The starting design is a 66-residue helical minibinder that sits against a patch of strands and loops on NlmOI, a protein from Streptomyces. All structures and changes in binding described here are computed, and none has been checked by measurement.

The target sequence: MSISEQESTPSGEQQFTKPPAPEKMTDLNFLLGDFRAEWTNFTADPPTKGIASWNTASTFSGHAYEMTQRVPEHDLTGRFVVQWVESDSAFSGYYYDDWGNRTLLTAGGWEDGRLAFVGECIGFGKTFLLKERYEIVDENHYVKRGFVKFEENGDWIPADEVHCYRD

The starting binder sequence: MTREEAIEEIKKIFREELKKGYTIDEIILAAVKAGYRLFKVFMALFDVQDEDGIETDVEKRRRRAA

Predicted structure:
């Protein structure tokens, strides 16, 4: 009789499987799909309006959502990638574009019907704080409002508004 | 008044109010309430920063973190 048989072998195989995507990612499902983005820029004089396309897909087996923003009027393509970071209990998002701008944003989640991403924006040779606040109007329409701040303890200044309509 | 003249006027306001100890964001909001368009206020701010060597506390924090 052999005593050498043991049951330790299977545990190593389970450690090679990727974990499921965080359920928190579904809080961002309103972004998924193709949208016509109607923007108003309050920082221009006079304020300007235009049309962009925002296309968001689930990627990395659901662990991240990736949004491509195209603004033909400015020959601009931007990319926003976002994921839930369990150790931080927050969404972490990174935006970059072909004008050389970049932004690192975080959001704690939905509060009172609003989802606010806040962080540092680097653009135009300056660094300032950016808040991008989302509200869902219905299954085919959400609104993003942008705010900027130049001092950490200052007041948020409205900068733009984007109405996104599902194609 | 031209866009350039308006920007120069706002730059003077920024310089005076900063000497009084108001924050940049306070000055921006006050200027907007006074009827200046936000774009001109931003351009004036950026000019004052470049000409007078002014950094915001957000910029100082980023520079130290880099």
């Amino acid at each position: 009789m052999s005593i050498s048989e043991q049951e330790s072998t299977p545990s190593g195989e389970q450690q090679f499987t990727k974990p499921p995507a965080p359920e928190k990612m579904t809080d961002l499902n309103f972004l998924l799909g193709d949208f016509r983005a109607e923007w108003t820029n309050f920082t221009a004089d006079p304020p300007t309006k235009g049309i962009a396309s925002w296309n968001t897909a689930s990627t990395f087996s659901g662990h991240a959502y990736e949004m491509t923003q195209r603004v033909p009027e400015h020959d601009l393509t931007g990319r926003f990638v976002v994921q839930w970071v369990e150790s931080d209990s927050a969404f972490s998002g990174y935006y970059y574009d072909d004008w050389g701008n970049r932004t690192l944003l975080t959001a704690g989640g939905w509060e009172d019907g609003r989802l606010a991403f806040v962080g540092e924006c680097i653009g135009f040779g300056k660094t300032f704080l950016l808040k991008e606040r989302y509200e869902i109007v219905d299954e085919n329409h959400y609104v993003k409002r942008g705010f900027v701040k130049f001092e950490e303890n200052g007041d948020w200044i409205p900068a733009d508004e984007v109405h996104c309509y599902r194609d | 008044m031209t866009r350039e003249e308006a920007i120069e006027e706002i730059k003077k306001i920024f310089r005076e109010e900063l000497k009084k100890g108001y924050t940049i964001d306070e000055i921006i909001l006050a200027a907007v309430k006074a009827g200046y368009r936000l774009f001109k206020v931003f351009m004036a701010l950026f000019d004052v920063q470049d000409e007078d060597g002014i950094e915001t506390d957000v910029e100082k924090r980023r520079r130290r973190a880099a």

The binder's second and third helices gather Ile24, Ile28, Leu29, Leu38, Phe42, Leu45 and Phe46 around the target's Phe150, Ile157 and their neighbors. Its Asp25 and Thr56 hydrogen bond to the target backbone at Phe150. On one side, binder Lys40 forms a salt bridge with target Asp45. On the other, the fourth helix runs past target Thr127, Glu151 and Glu152.

The first mutant combines R3K and F39H, and its predicted affinity falls below that of the starting design. The binder's Arg3 hydrogen bonds to the backbone of target Asp45, while its Phe39 lies against target Thr43, Ala44 and Asp45. Both mutations disturb the same edge, but the mutant has no reliable placement, so their effects can't be separated.

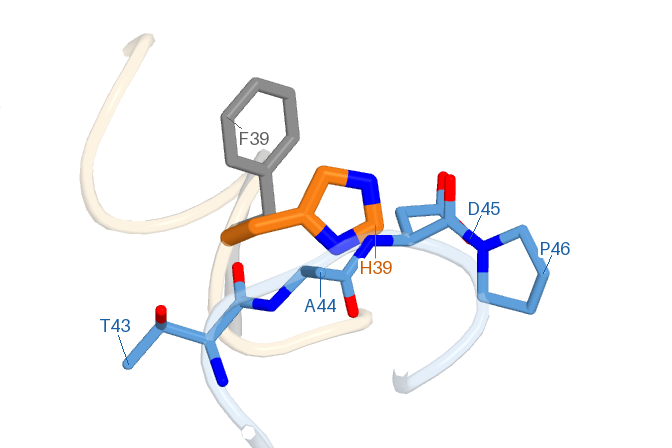
F39H laid onto the earlier pose near target Thr43, Ala44 and Asp45, with the old side chain gray, the new one orange and target residues blue. Throughout, dashed lines are the polar contacts of just the one model drawn; the description keeps to bonds found in a majority of the models.

The D25A, I28T and R61K mutant shows essentially unchanged binding in the prediction. That is surprising, since alanine can't make Asp25's side-chain hydrogen bonds and threonine offers less nonpolar surface to target Phe150 and Ile157. Lysine does preserve the charge that pairs with target Glu152. The pose is uncertain, so this is weak evidence of tolerance, and the starting design stays.

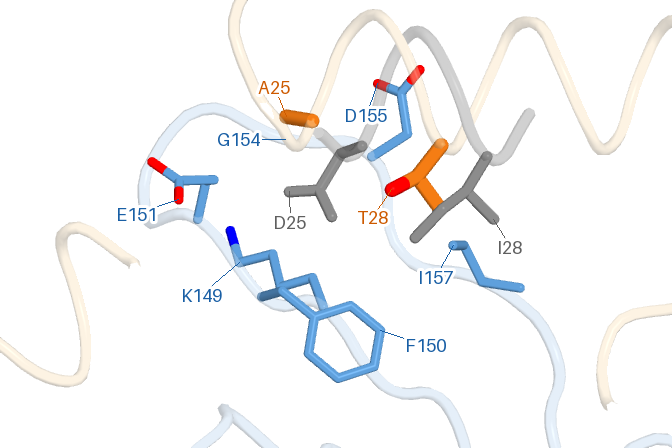
D25A and I28T beside target Phe150, Glu151 and Ile157.

On its own, F39K is predicted to hurt binding. A flexible, charged chain replaces the ring resting on target Thr43, Ala44 and Asp45. With no dependable pose the cause is unclear, but a nearby aspartate evidently doesn't guarantee that a lysine will help.

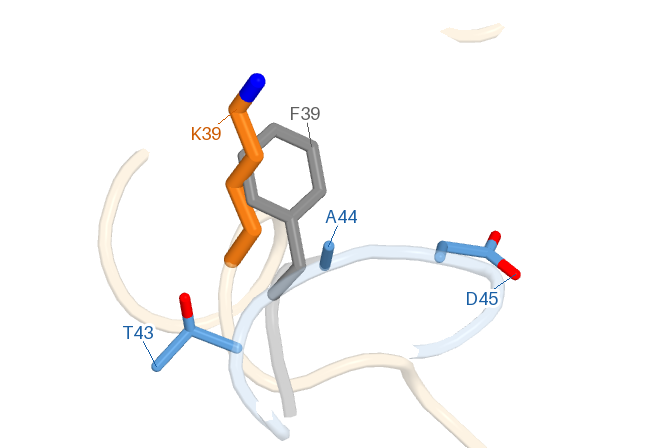
F39K next to target Thr43, Ala44 and Asp45.

Next come L38R and D50P, and computed affinity worsens. The binder's Leu38 touches target Thr43 and Ile157, and its Asp50 forms a salt bridge with target Lys126. Arginine puts a charge at a largely nonpolar contact, while proline removes the acid and may strain the third helix. Either could matter, and the mutant's position is unresolved.

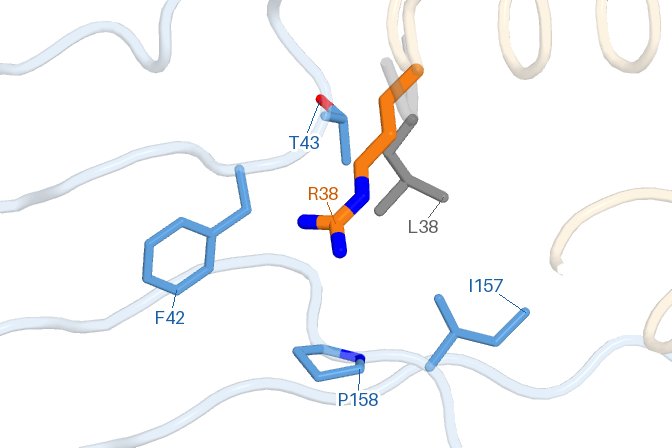
L38R among target Phe42, Thr43, Ile157 and Pro158.

After T56Y, predicted affinity is lower than the starting design's. Thr56 sits in a binder loop, nestled against target Phe150 and Glu151 and hydrogen bonded to the Phe150 backbone. No trustworthy pose emerges, but tyrosine's far larger side chain probably can't reproduce that close fit.

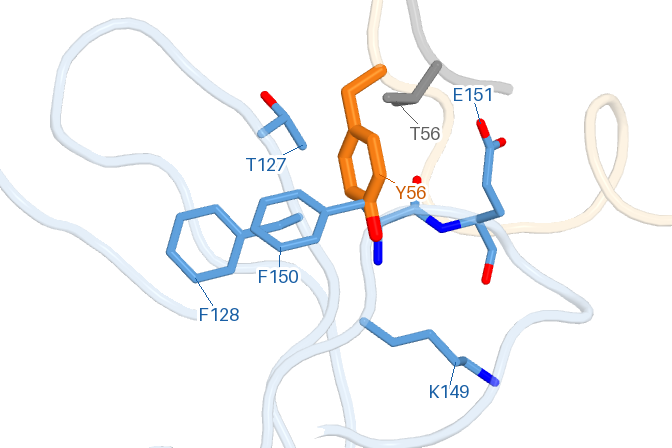
T56Y laid onto the earlier pose beside target Phe150 and Glu151.

The mutant carrying L29M, L38E and F46P shows reduced binding in the model, again without a clear placement. Methionine is a mild substitute for the leucine facing target Asp155 and Ile157. Glutamate, however, brings charge near Ile157, and proline removes a ring that contacts target Lys126 and Phe150 while interrupting a helix. No single mutation can be blamed.

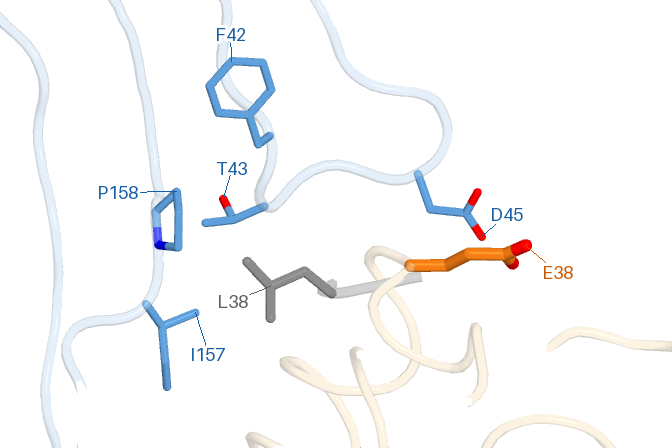
L38E laid onto the earlier pose near target Thr43, Asp45 and Ile157.

Together, F39G and F46Y are expected to hurt binding. Glycine removes the side chain lying along target Thr43 to Asp45, and tyrosine adds a hydroxyl to the ring by target Lys126 and Phe150. Burying a hydroxyl without a partner can be costly, though the pose is too uncertain to show whether that happens.

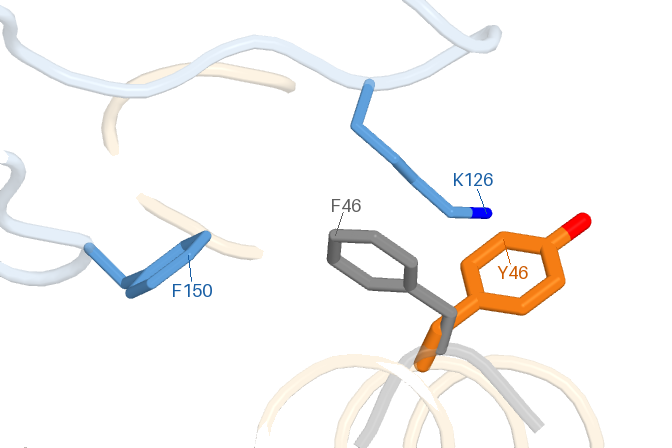
F46Y laid onto the earlier pose by target Lys126 and Phe150.

With I24Y, modelled affinity drops. Ile24, on the binder's second helix, leans against target Glu151. A long aromatic side chain may fit that spot less well than a compact branched one, but there is no reliable structure to confirm it.

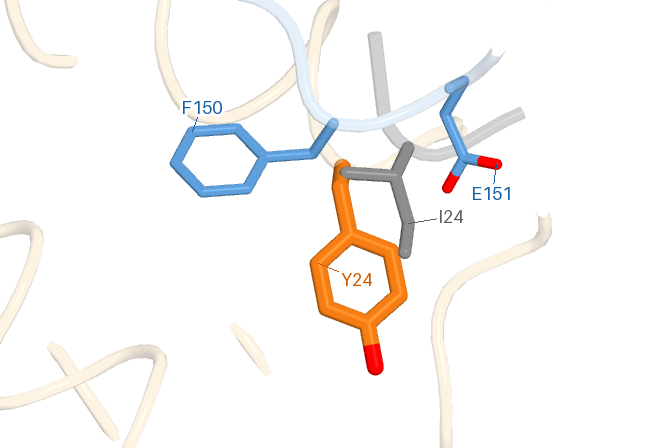
I24Y near target Phe150 and Glu151.

Predicted affinity after R61Y also sits below the starting design's. Arg61 reaches from the fourth helix to form a salt bridge with target Glu152. The mutant's placement is doubtful, but losing the positive charge is a plausible cause, consistent with the neutral result for the earlier mutant that had lysine here.

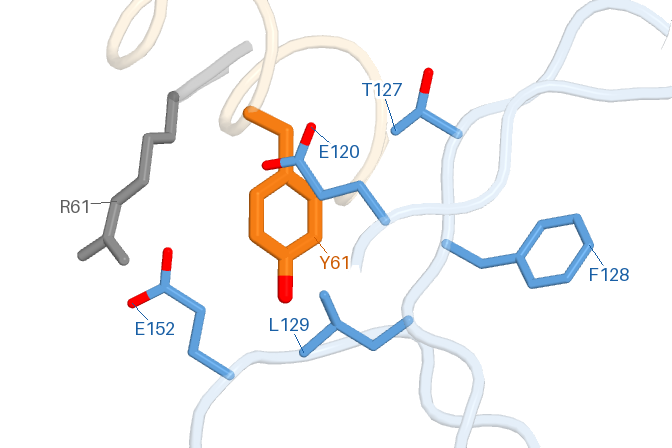
R61Y laid onto the earlier pose near target Glu120 and Glu152.

The F39G and D57S mutant shows improved binding in the prediction and becomes the best design so far. Asp57 held a negative charge close to target Glu151. Serine removes that repulsion and adds a hydrogen bond to Glu151, while keeping the bonds involving the backbone there. Gly39 only grazes the target loop that phenylalanine rested on, and binder Arg3 gains a salt bridge with target Asp45. Relieving the charge clash is an attractive explanation, especially as F39G also appeared in a losing pair, but neither mutation is tested alone. Both carry forward.

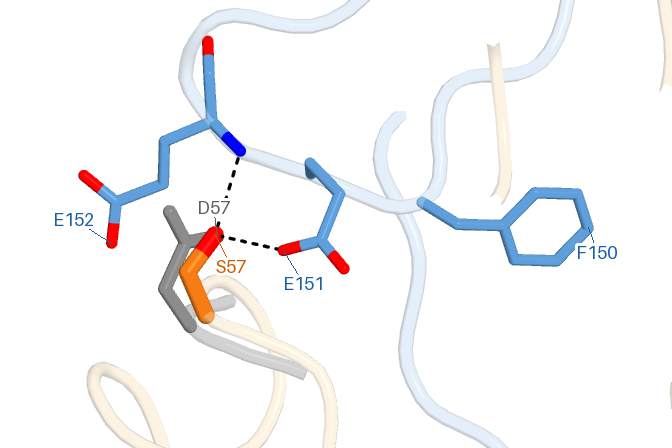
D57S beside target Phe150, Glu151 and Glu152.

The K40R mutation is predicted to help binding, and it is kept. Like lysine, arginine lies against target Asp45 and forms a salt bridge with it, while binder Arg3 loses its hydrogen bond to that residue's backbone. The contacts don't explain the gain, although arginine's flat, charged tip may grip a carboxylate better.

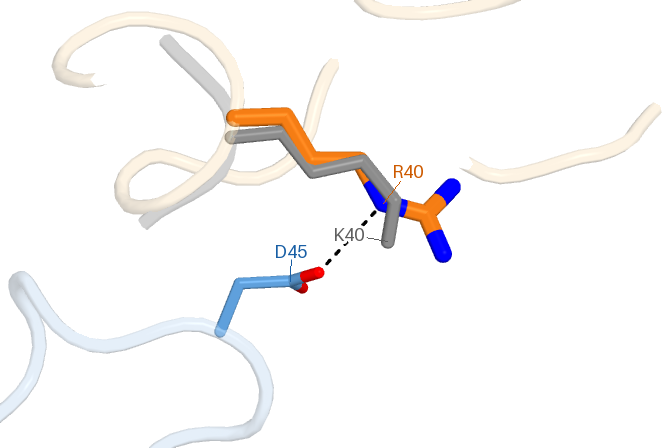
K40R facing target Asp45.

With D25F, computed affinity falls sharply relative to the best design so far. The aspartate hydrogen bonds to the backbone of target Phe150 and Glu151. Phenylalanine can't, and it touches Gly154, Asp155 and Ile157 instead. Binder Ile24 and Leu29 also lose their contacts with the target's Phe150 and its Asp155 and Ile157, respectively. Since the earlier alanine mutant held level, the ring's bulk probably matters as well as the lost bonds.

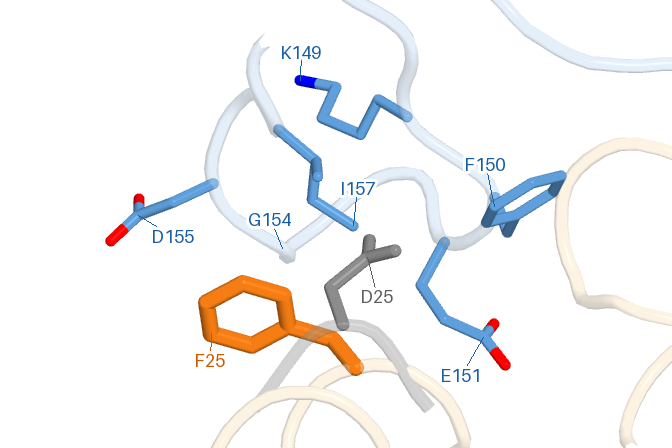
D25F beside target Phe150, Glu151, Gly154, Asp155 and Ile157.

Combining D25F, V58W and E59H leaves predicted affinity far below the best design so far, with no settled pose. The binder's Val58 fits among target Thr127, Phe128, Leu129 and Phe150 to Glu152, where tryptophan may be too large, and its Glu59 touches Thr127. But D25F already causes a large loss alone, so this says little about the other two.

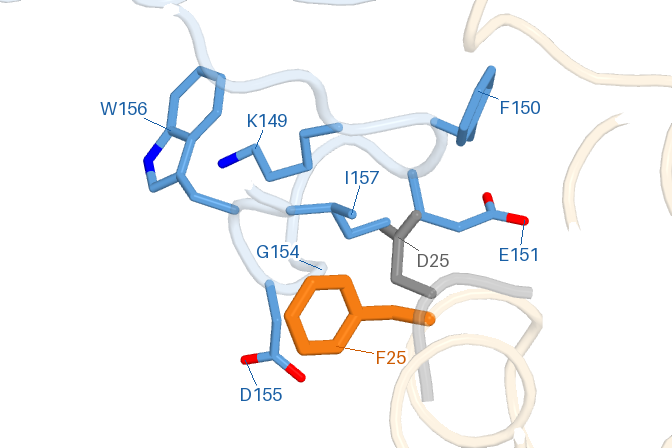
D25F laid onto the earlier pose along the target segment from Lys149 to Ile157.

The D25E mutant shows stronger predicted binding and takes over as the best design so far. Glutamate keeps the hydrogen bonds to the backbone of target Phe150 and Glu151, and its longer chain also reaches Lys149 and Asp155. Binder Arg3 regains its bond to the backbone of target Asp45. Unlike phenylalanine, glutamate seems to add reach without sacrificing the polar anchor.

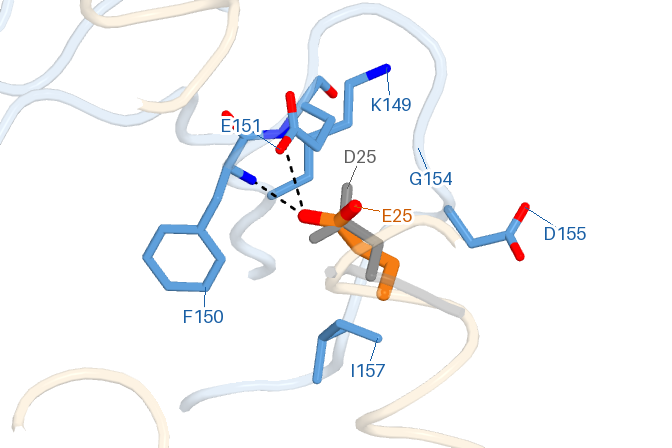
D25E beside target Lys149, Phe150, Glu151 and Asp155.

The same swap on the third helix, D47E, is about neutral for modelled binding. Neither side chain has a lasting contact with the target. Binder Arg3 loses its backbone hydrogen bond to target Asp45 and binder Met43 loses contact with that residue, at no apparent cost. The mutation is not kept.

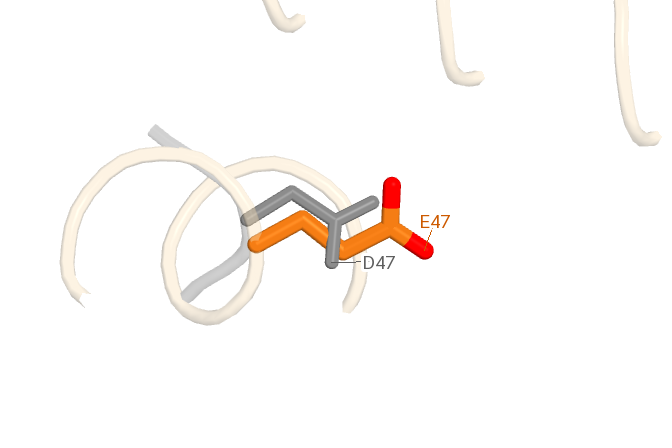
D47E, with no target residue close enough to draw.

With T56S, predicted affinity is much worse. Serine still touches target Phe150 and hydrogen bonds to its backbone, so the local contacts don't account for the loss, though farther away binder Arg62 loses a salt bridge with target Glu120. Threonine's methyl group may help hold the binder loop in shape. With both a larger and a smaller replacement faring worse, the fit here looks exacting.

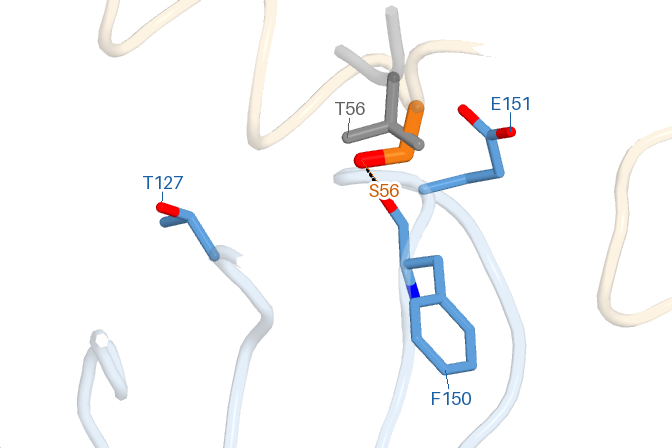
T56S near target Thr127, Phe150 and Glu151.

After L38Q and R40E, expected affinity lies far below that of the best design so far. Gln38 trades leucine's contact with target Phe42 for a hydrogen bond to the backbone of target Pro158. Glu40 turns the salt bridge with target Asp45 into a meeting of like charges, and binder Arg3 and Met43 lose contacts there too. The charge reversal is the obvious suspect, but L38Q may contribute.

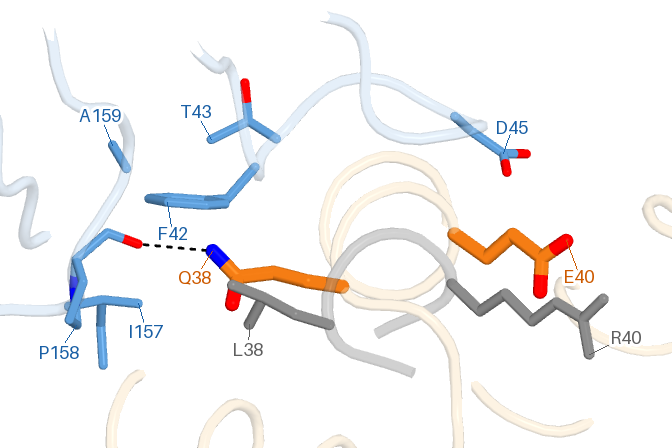
L38Q and R40E near target Phe42, Asp45 and Pro158.

The T23V, L29N and A65R mutant shows improved binding in the model, and all three mutations carry forward. Val23, in a binder loop, rests on target Glu151, which threonine only brushed. Asn29 largely gives up leucine's contact with target Asp155 and Ile157. On the fourth helix, Arg65 forms a salt bridge with target Glu120, which alanine couldn't reach, while Arg62 loses its own. Binder Gln49 also meets target Lys126, and binder Glu59 bonds to the backbone of target Thr127. The credit belongs to the set as a whole.

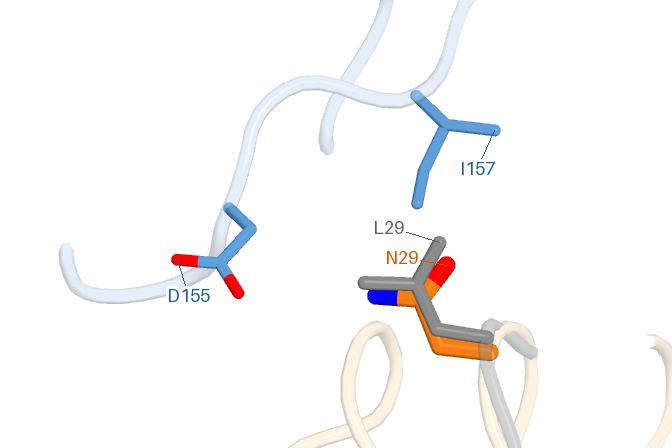
L29N beside target Asp155 and Ile157.

Pairing R3Y with E59K is predicted to hurt binding badly. Tyrosine can't maintain Arg3's salt bridge with target Asp45. Lysine replaces the glutamate bonded to the backbone of target Thr127 and brings positive charge near target Lys126. The mutant can't be placed reliably, so either or both may be responsible.

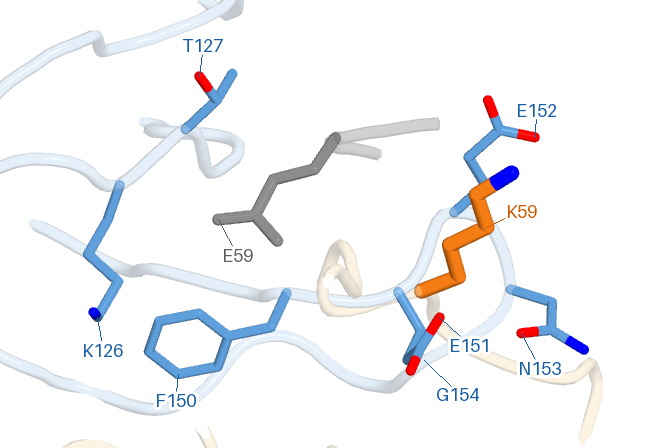
E59K laid onto the earlier pose near target Lys126 and Thr127.

The best design overall carries T23V, D25E, L29N, F39G, K40R, D57S and A65R. Its predicted binding is far better than the starting design's, and its interface is modelled with confidence.

The final binder sequence: MTREEAIEEIKKIFREELKKGYVIEEIINAAVKAGYRLGRVFMALFDVQDEDGIETSVEKRRRRRA

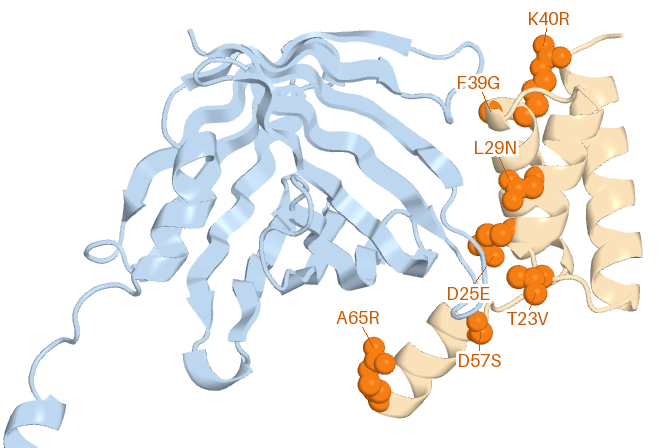
The final complex, with the target pale blue, the binder pale orange and the side chains that differ from the start as orange spheres.

For this target, the predictions favor a nonpolar center with carefully placed polar groups around it. Binder Ile24, Ile28, Phe42, Leu45 and Phe46 surround target Phe150, with Val58 fitted alongside, although most of these are not tested individually. The clearest preferences come from single mutations: glutamate at 25 and threonine at 56 to engage the target backbone, isoleucine over tyrosine at 24, arginine at 40 for target Asp45, and a positive charge at 61 near target Glu152. Combined mutations give softer support to leucine at 38, a small neutral hydrogen bonder at 57, and arginines at 3 and 65 for target Asp45 and Glu120.

The predictions disfavor aromatic rings at 24, 25, 56 and 61, lysine at 39, and trimming Thr56 to serine. Prolines in the third helix, and acidic side chains at 40 or 57 that crowd the target's own acids, also look worth avoiding.